MnmD Methyltransferase: A Binder Design Worksheet

The target is the bacterial tRNA (5-methylaminomethyl-2-thiouridine)(34)-methyltransferase MnmD, and the binder is a minibinder of 64 residues.

Target sequence: MWRVLETGFGFGLNFLTTWAAWRADPARPRLLHFVSCEAFPVSADDLMRSLQGHGELEPLARALHAQYWGLLPGVHRLAFEGGQVLLTLYIGDAQAMLRLQQPVADAVYLDGFSPQANPELWDVHTLKAVARCCRRGTRLATW

Starting binder: MSKKEKKLEEKLSKIMGKKVKIVGVISPKSKPESKETFSLEPMFKKLLEKLKKENKNIFVIEIE

Structure prediction before any mutation:
């Protein structure tokens, strides 16, 4: 199972590309669970506009868009591929949601914690909450 | 690995309460030094295209 954690959903591009990679991988695990946080979800219209021109992603983006509604604060679970792909959206503050839910992650996208940026700008509390979701061998990417 | 990367590794380890190691740095302007494939690699294609415009690197960190 690929268990992925992201600290900012945005327009969902990382989710869609991960889903596409899962579909294309003949050695894929049977389950993909993608967990992301977003305090200020974009509108469904903005989501679709941002994904225009991503040809291979368009069917996946349409499937996401069909379930992308009612994103009030809380936990939302969207299922795709007959339950083989699960998107869990934490709508709210990333630190608070991660402290409460503590999903286990094999891989993490860490937007906003660049080693090239001034570390004083890092959200230390969110990073500590992410650490609780990690295990030995978890890989994180930051930029 | 540079002195700056070692200092950041140590700071991340302190904050996270777990020993971490930078296992790769992916630059959009130069050939990657690491040839390792990891589960996140397919997700990086779009990110790398974006980062070429921003002149930023991807740092891959592993929890030990």
């Amino acid at each position: 199972m690929w268990r992925v954690l992201e600290t900012g959903f945005g327009f969902g591009l990382n989710f869609l590309t991960t889903w596409a990679a899962w579909r294309a991988d003949p050695a894929r695990p049977r389950l993909l669970h993608f967990v992301s946080c977003e305090a200020f979800p974009v509108s469904a219209d903005d989501l679709m506009r941002s994904l225009q021109g991503h040809g291979e992603l368009e069917p996946l983006a349409r499937a996401l868009h069909a379930q992308y509604w009612g994103l009030l604060p809380g936990v939302h679970r969207l299922a795709f591929e007959g339950g083989q792909v699960l998107l869990t959206l934490y709508i709210g503050d990333a630190q608070a949601m991660l402290r409460l839910q503590q999903p286990v992650a094999d891989a993490v996208y860490l937007d906003g914690f660049s080693p090239q940026a001034n570390p004083e700008l890092w959200d230390v509390h969110t990073l500590k909450a992410v650490a609780r979701c990690c295990r030995r061998g978890t890989r994180l990417a930051t930029w | 690995m540079s002195k700056k990367e070692k200092k950041l590794e140590e700071k991340l380890s302190k904050i996270m309460g777990k020993k971490v190691k930078i296992v790769g740095v992916i630059s959009p302007k130069s050939k990657p030094e690491s040839k390792e494939t990891f589960s996140l690699e397919p997700m990086f294609k779009k990110l790398l295209e974006k980062l070429k415009k921003e002149n930023k690197n991807i740092f891959v960190i592993e929890i030990e």

Every structure and every binding outcome below is computed by a model; none has been measured in a laboratory.

Problem: The starting design is the baseline, and the substitution is K56R. Binder K56 lies in the loop between helix 2 and strand 2 and makes no steady contact with the target. Describe how the K56R variant is predicted to bind compared with the baseline.

Solution: It is predicted to bind just as the baseline does, so the baseline stands. R56 only brushes target Q116 and W143. Trading one positive charge for another at a loosely held spot probably changes little.

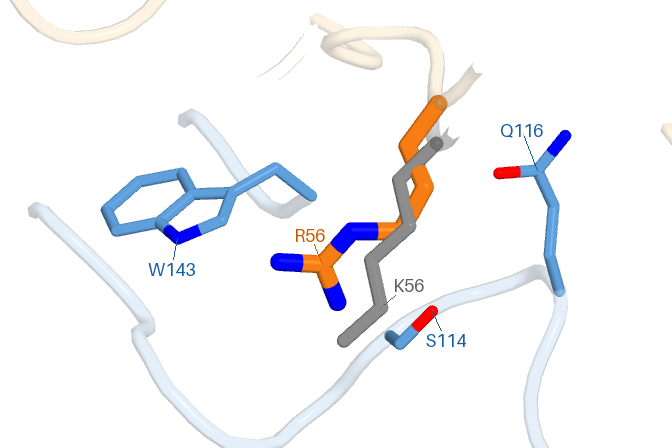
The K56R substitution, with the old side chain in gray, the new one in orange, and target S114, Q116 and W143 in blue. The close-ups each come from a single predicted structure, whose polar contacts are dashed; a bond that most other predictions lack is treated as absent in the text.

Problem: This round combines K18R and F44S. Binder K18, in the loop after helix 1, packs against target A131. Binder F44, on helix 2, packs against target Y109 and A141. Compare the K18R, F44S variant with the baseline: which is predicted to bind more tightly?

Solution: Neither; the model rates them as equivalent, and the baseline is kept. The R18 side chain hydrogen-bonds to the backbone of target C134, while S44 just grazes target L13 and T17. The contacts do not explain why losing the large aromatic ring costs nothing.

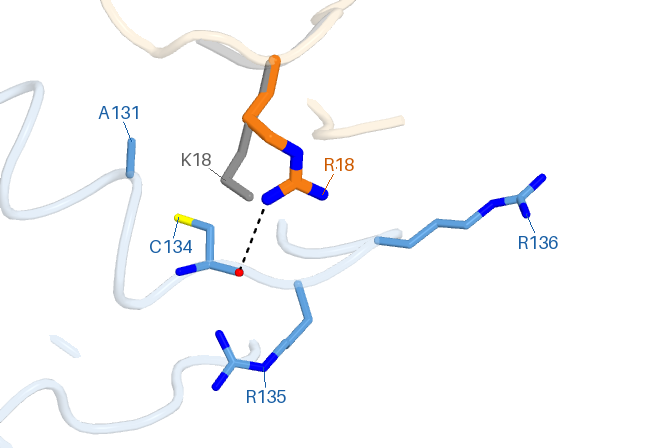
The K18R substitution, shown with target A131, C134, R135 and R136.

Problem: The substitutions are M16Y and I58Y. Binder M16, on helix 1, packs against target L127 and A131. Binder I58, on strand 2, lightly touches target A141, T142 and W143. We would like to know whether the M16Y, I58Y variant should be considered a predicted downgrade from the baseline.

Solution: Yes, a large predicted downgrade, and neither change is carried forward. Y16 keeps its old contacts and adds target L140, and Y58 packs on target W143, yet binder I61 loses its packing on L140. Two bulky rings probably crowd the interface, though the pair cannot say which one does the harm.

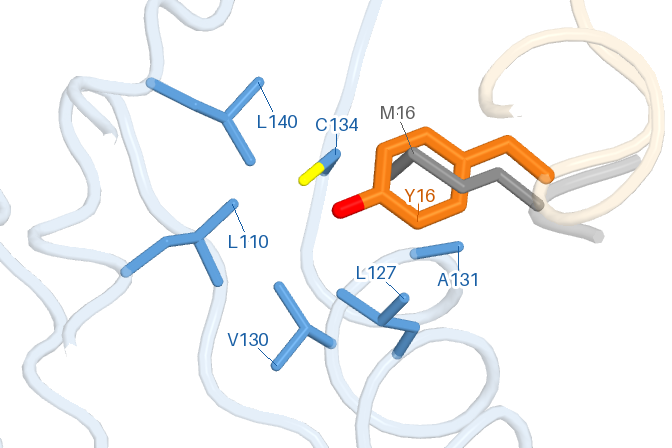
The M16Y substitution, shown with target L110, L127, V130, A131, C134 and L140.

Problem: This round makes L8A and L40A. Binder L8, near the start of helix 1, packs against target P115 and W122. Binder L40, in the loop before helix 2, packs against target A107. Describe how the L8A, L40A variant is predicted to bind compared with the baseline.

Solution: It is expected to bind as well as the baseline, which remains in place. A8 still reaches target P115 and W122, A40 packs on target W2 instead, and the side chain of binder K4 gains a hydrogen bond to the backbone of target Q116. That new bond may help offset the smaller side chains.

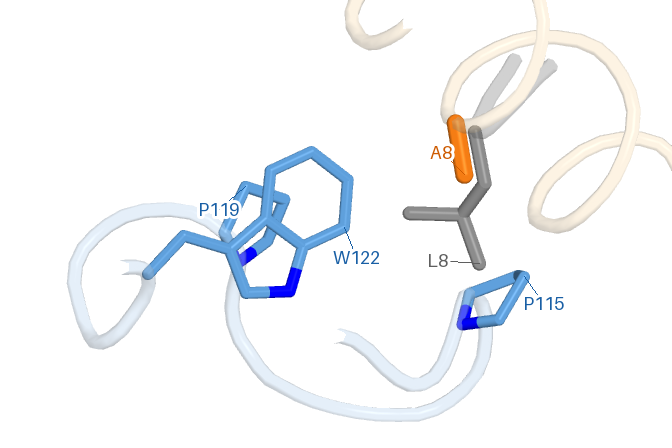
The L8A substitution, shown with target P115, P119 and W122.

Problem: The substitutions are I15K and E62I. Binder I15, on helix 1, packs against target W122, V124, L127 and K128. Binder E62, on strand 2, packs against target G137 and R139 and forms a salt bridge with R139. Compare the I15K, E62I variant with the baseline: which is predicted to bind more tightly?

Solution: Neither; they come out level in the prediction, and the baseline is unchanged. The K15 side chain hydrogen-bonds to the backbone of target P119, E120 and W122 and still packs on W122, V124 and L127. I62 keeps its packing but not the salt bridge. Lysine's long carbon chain can plausibly pack while its charged end finds polar partners.

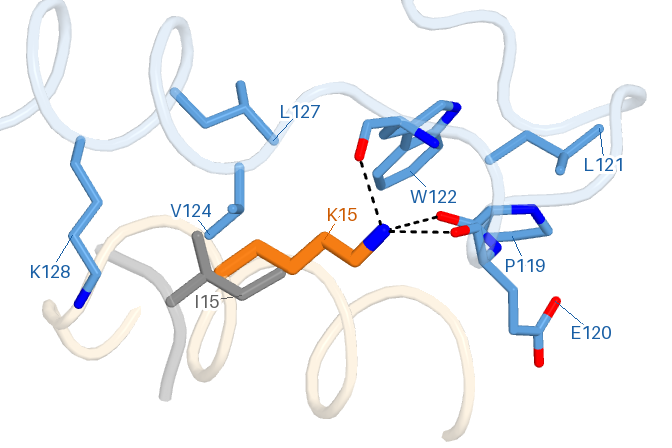
The I15K substitution, shown with target P119, E120, L121, W122, V124, L127 and K128.

Problem: This round tests L8I with F59Y. Binder L8 packs against target P115 and W122. Binder F59, on strand 2, packs against target P115 and Q116, and its backbone hydrogen-bonds with that of T142. We would like to know whether the L8I, F59Y variant should be considered a predicted downgrade from the baseline.

Solution: No, essentially a lateral move by prediction, and the baseline holds. I8 packs on target P115 alone, while Y59 keeps P115 and the backbone bond to T142. Tyrosine is phenylalanine plus a hydroxyl, which probably explains how easily it fits here.

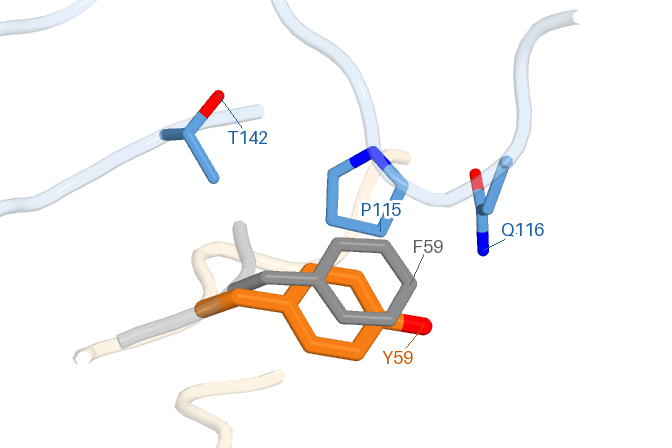
The F59Y substitution, shown with target P115, Q116 and T142.

Problem: The substitutions are F44V and E64D. Binder F44 packs against target Y109 and A141. Binder E64, the last residue, brushes target R136. Describe how the F44V, E64D variant is predicted to bind compared with the baseline.

Solution: Its predicted binding matches the baseline's, so nothing is carried forward. V44 has no steady contact with the target, and D64 brushes R136 as before. Aspartate keeps the negative charge, but the contacts leave the tolerance at position 44 unexplained.

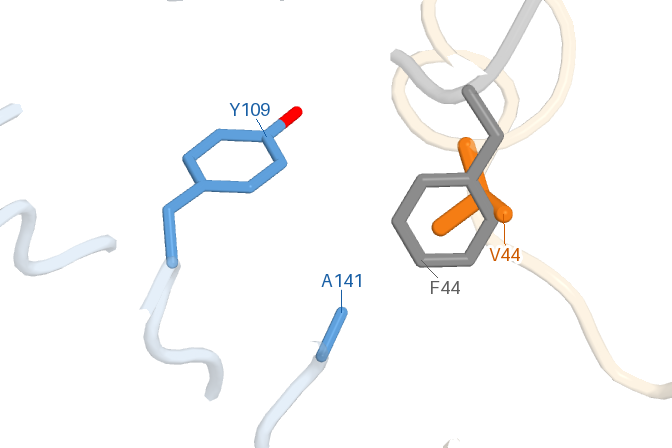
The F44V substitution, shown with target Y109 and A141.

Problem: V23L is the only substitution. Binder V23, on strand 1, lightly touches target R139. Compare the V23L variant with the baseline: which is predicted to bind more tightly?

Solution: Neither; they look equivalent to the model, and the baseline stays. The larger L23 packs properly on target R139, but binder L40 loses its packing on target A107. The gain and the loss may roughly cancel.

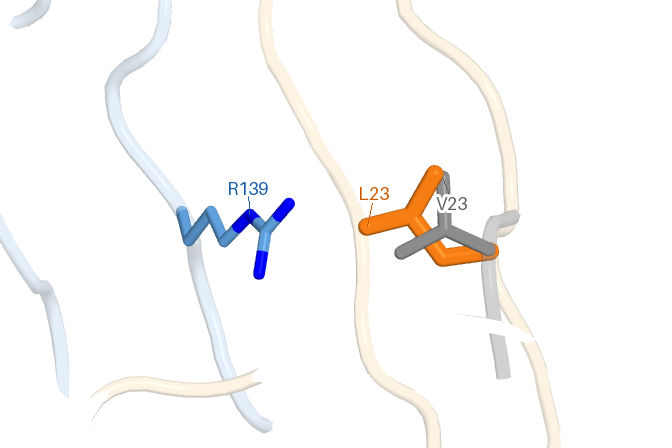
The V23L substitution, shown with target R139.

Problem: The substitution is K18F. Binder K18, in the loop after helix 1, packs against target A131. We would like to know whether the K18F variant should be considered a predicted downgrade from the baseline.

Solution: No, the prediction shows a sideways step, and the baseline is retained. F18 packs on the same alanine. A small nonpolar neighbor like A131 probably makes few demands on the side chain facing it.

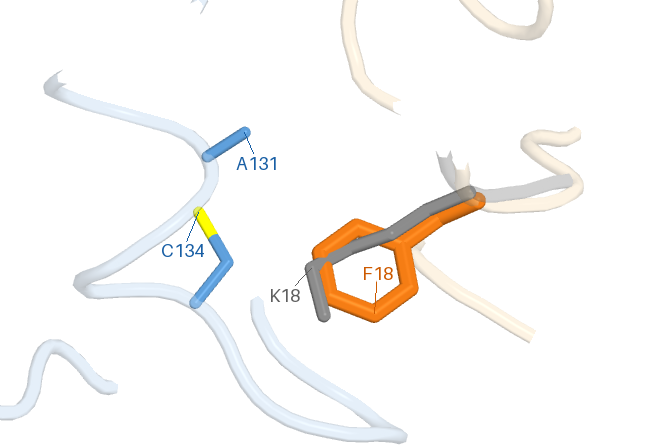
The K18F substitution, shown with target A131 and C134.

Problem: This round joins K18I to I58K. Binder K18 packs against target A131, and binder I58 lightly touches target A141, T142 and W143. Describe how the K18I, I58K variant is predicted to bind compared with the baseline.

Solution: It is predicted to bind more weakly, and the baseline is kept. I18 still packs on A131 and K58 packs on W143, but the whole binder shifts on the target, and binder L47 loses W143. A charge at position 58, beside nonpolar A141 and W143, is a likely cause, though the pair does not isolate it.

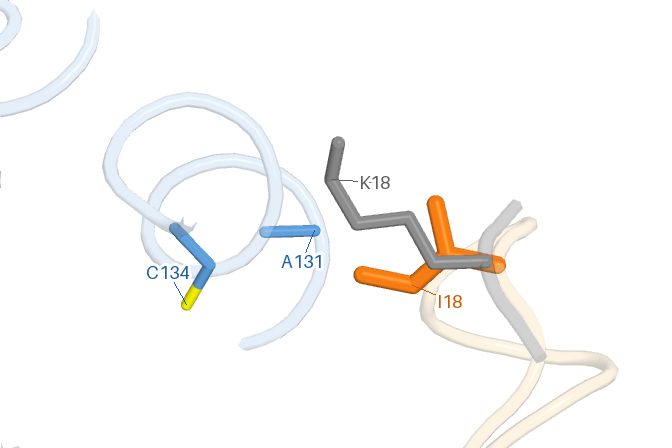
The K18I substitution, shown with target A131 and C134.

Problem: The substitutions are L8S and L51M. Binder L8 packs against target P115 and W122. Binder L51, on helix 2, packs against target W143. Compare the L8S, L51M variant with the baseline: which is predicted to bind more tightly?

Solution: Neither; the two are predicted to be on a par, and the baseline carries on. The S8 side chain hydrogen-bonds to the backbone of target P115 and still packs on P115 and W122, and M51 stays on W143. Serine's new hydrogen bond may make up for its smaller size.

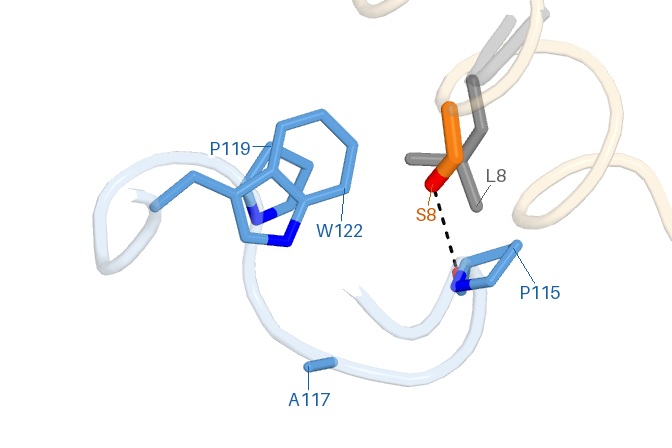
The L8S substitution, shown with target P115, A117, P119 and W122.

Problem: K18R is made here by itself. Binder K18 packs against target A131. We would like to know whether the K18R variant should be considered a predicted downgrade from the baseline.

Solution: No, it is predicted to be a lateral move, and the baseline stands. The R18 side chain hydrogen-bonds to the backbone of target C134 in place of the packing on A131. One polar contact probably just replaces one packing contact.

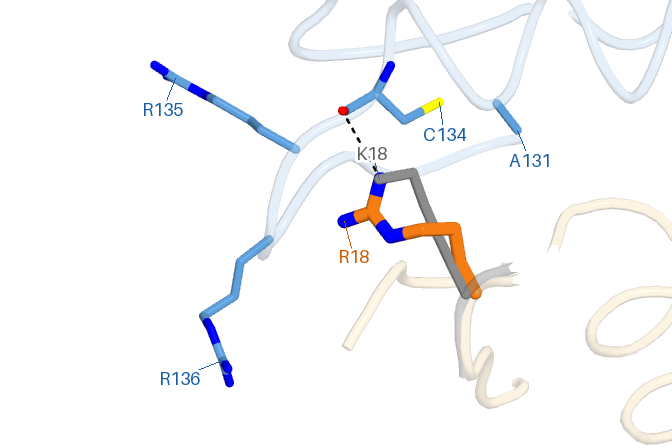
The K18R substitution, shown with target A131, C134, R135 and R136.

Problem: This round makes N57T and I58V, neighbors at the start of strand 2. Binder N57 brushes target T142 and W143, and binder I58 brushes those two and A141. Describe how the N57T, I58V variant is predicted to bind compared with the baseline.

Solution: It is predicted to bind more tightly, so both substitutions are carried forward in a new baseline. T57 packs on target Q116 and V58 on target A141, while binder M43 moves from target T18 to D106 and A107. A compact, nonpolar valine probably suits the space beside A141, but the two changes share the credit.

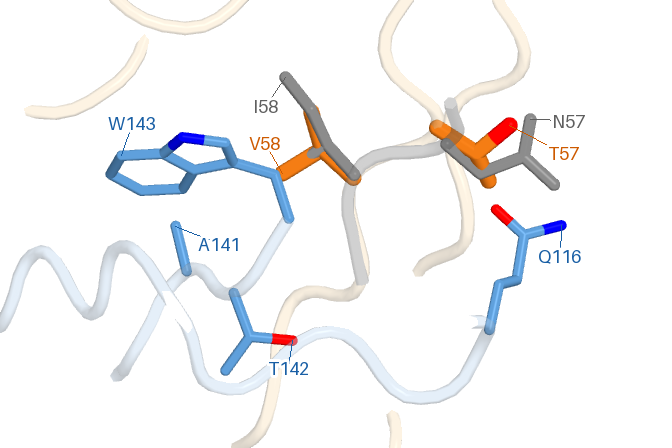
The N57T and I58V substitutions, shown with target Q116, A141, T142 and W143.

Problem: The substitution is L47V, on the new baseline. Binder L47, on helix 2, packs against target Y109 and W143. Compare the L47V variant with the baseline: which is predicted to bind more tightly?

Solution: The L47V variant, by prediction, and it becomes the baseline. V47 packs on target T17 and Y109, giving up W143, while binder M43 gains T18 and A21. The smaller side chain probably fits better here, and as the only change it earns the credit.

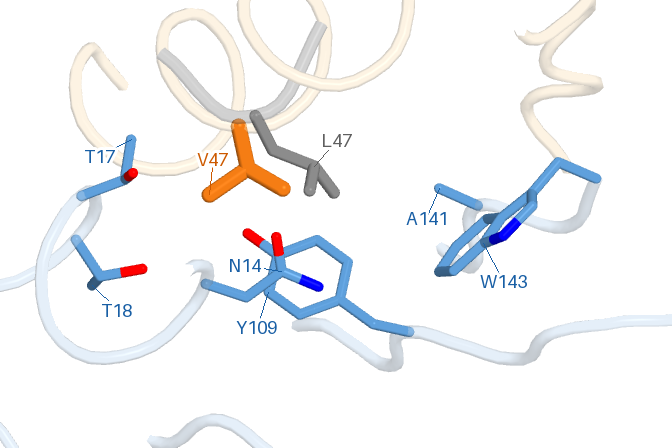
The L47V substitution, shown with target N14, T17, T18, Y109, A141 and W143.

Problem: The substitutions are L40F and K50R. Binder L40 now has no steady contact with the target. Binder K50, on helix 2, packs against target L13 and hydrogen-bonds to N14. We would like to know whether the L40F, K50R variant should be considered a predicted downgrade from the baseline.

Solution: No, the model sees no real difference, and the baseline is unchanged. F40 packs on target R139, and R50 packs on L13 and T17 and hydrogen-bonds to N14 and T17. Arginine keeps lysine's positive charge, but the contacts do not show why the additions bring no gain.

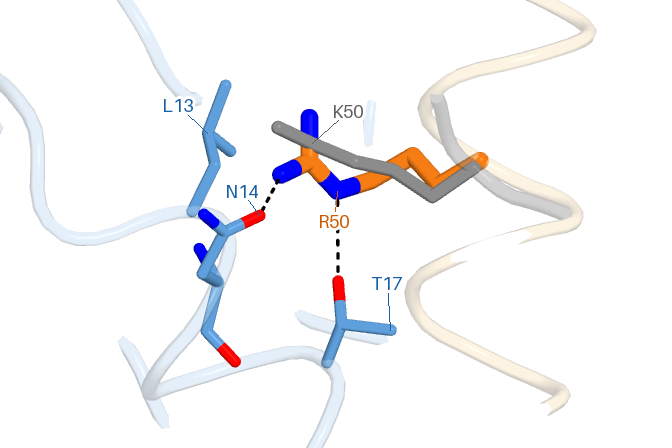
The K50R substitution, shown with target L13, N14 and T17.

Problem: This round pairs E41S with P42R, where the loop meets helix 2. Binder E41 packs against target W2, and binder P42 brushes target A21 and D25. Describe how the E41S, P42R variant is predicted to bind compared with the baseline.

Solution: It is predicted to bind about equally well, and the baseline remains. S41 stays on W2, and R42 forms a salt bridge with target D25. Drawing charged groups out of water has a cost, which may cancel the benefit of that bridge.

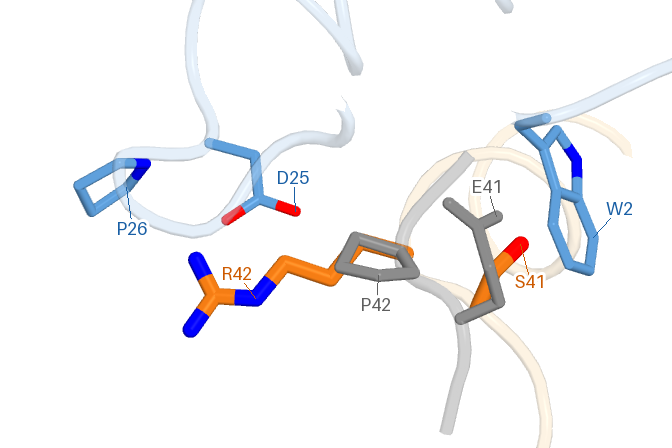
The E41S and P42R substitutions, shown with target W2, D25 and P26.

Problem: The substitutions are V23W and E54Y. Binder V23 packs against target R139, and binder E54, near the end of helix 2, brushes target L13. Compare the V23W, E54Y variant with the baseline: which is predicted to bind more tightly?

Solution: The baseline is, so neither substitution is kept. W23 still packs on R139, while Y54 packs on L13 and hydrogen-bonds to target H54. The contacts do not account for the loss; the added bulk may be to blame, at either position.

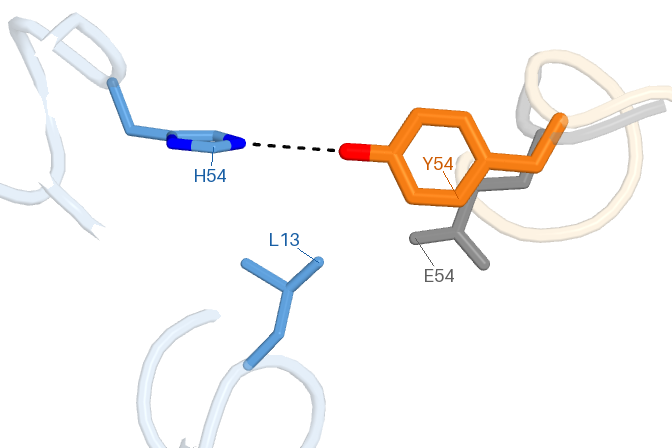
The E54Y substitution, shown with target L13 and H54.

Problem: This round combines P42R and I63V. Binder P42 brushes target A21 and D25. Binder I63, on strand 2, packs against target C134, R135, T138 and L140, and its backbone hydrogen-bonds with those of G137 and T138. We would like to know whether the P42R, I63V variant should be considered a predicted downgrade from the baseline.

Solution: Yes, a predicted downgrade, and the baseline stays. R42 again forms a salt bridge with D25. V63 keeps its backbone bonds but loses L140, and binder E41 loses W2. Since P42R was level alongside E41S, suspicion falls on the shorter V63, without proof.

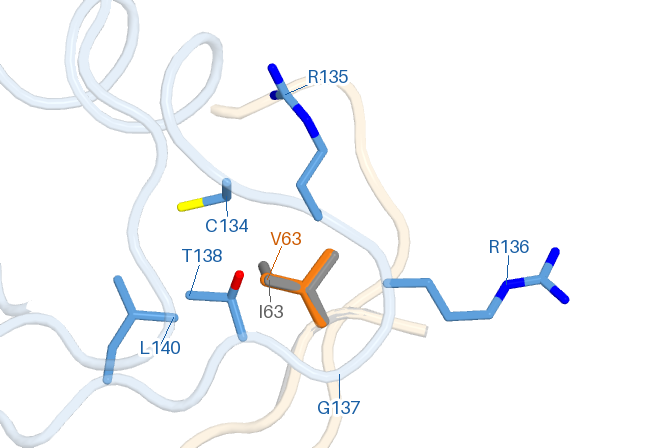
The I63V substitution, shown with target C134, R135, R136, G137, T138 and L140.

Problem: The substitutions are K46E and F59Y. Binder K46, on helix 2, packs against target A21. Binder F59 packs against target S114 and P115, with a backbone hydrogen bond to T142. Describe how the K46E, F59Y variant is predicted to bind compared with the baseline.

Solution: It is predicted to bind just as the baseline does, and the baseline is not replaced. E46 still packs on A21, and Y59 keeps P115 and the backbone bond. Packing on a small nonpolar alanine probably depends little on the sign of the charge.

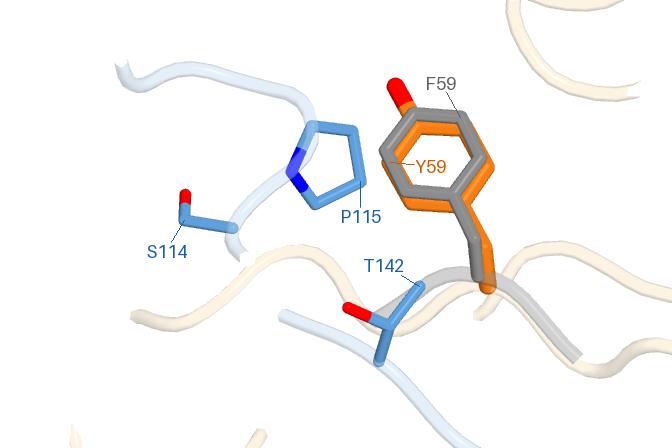
The F59Y substitution, shown with target S114, P115 and T142.

The best design overall is therefore the starting binder with N57T, I58V and L47V, predicted to bind far more tightly than the start.

Final binder: MSKKEKKLEEKLSKIMGKKVKIVGVISPKSKPESKETFSLEPMFKKVLEKLKKENKTVFVIEIE

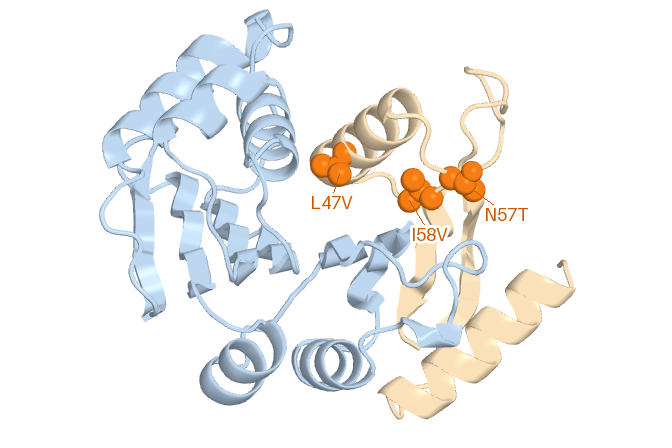
The whole final complex, with the target in pale blue, the binder in pale orange, and the side chains that differ from the start as orange spheres.

What does this target want from a binder? The predictions favor a strand 2 that pairs with the target's strand through the backbones of binder F59, I61 and I63. At position 58 they favor small, nonpolar valine; tyrosine and lysine there both appear in weakened pairs, so bulk and charge are best avoided, with some doubt. Position 63 seems to want isoleucine, whose packing reaches target L140. Position 59 accepts either phenylalanine or tyrosine.

On helix 2, valine at position 47 is the clearest single gain, set against target T17 and Y109. Binder M43 fills a largely nonpolar pocket around target W2, A21, W22 and L32, though no substitution tests it. On helix 1, nonpolar side chains pack around target W122 and L127, yet position 15 tolerates lysine and position 8 tolerates alanine, isoleucine or serine, at least in the pairs tried.

Positions 18, 44 and 46 look forgiving, and are reasonable places to adjust other properties. Large aromatic residues deserve caution at positions 16, 23 and 54, where they appear only in weakened pairs. Finally, an added contact is not a predicted gain in itself: new salt bridges and hydrogen bonds here often leave the predicted binding where it was.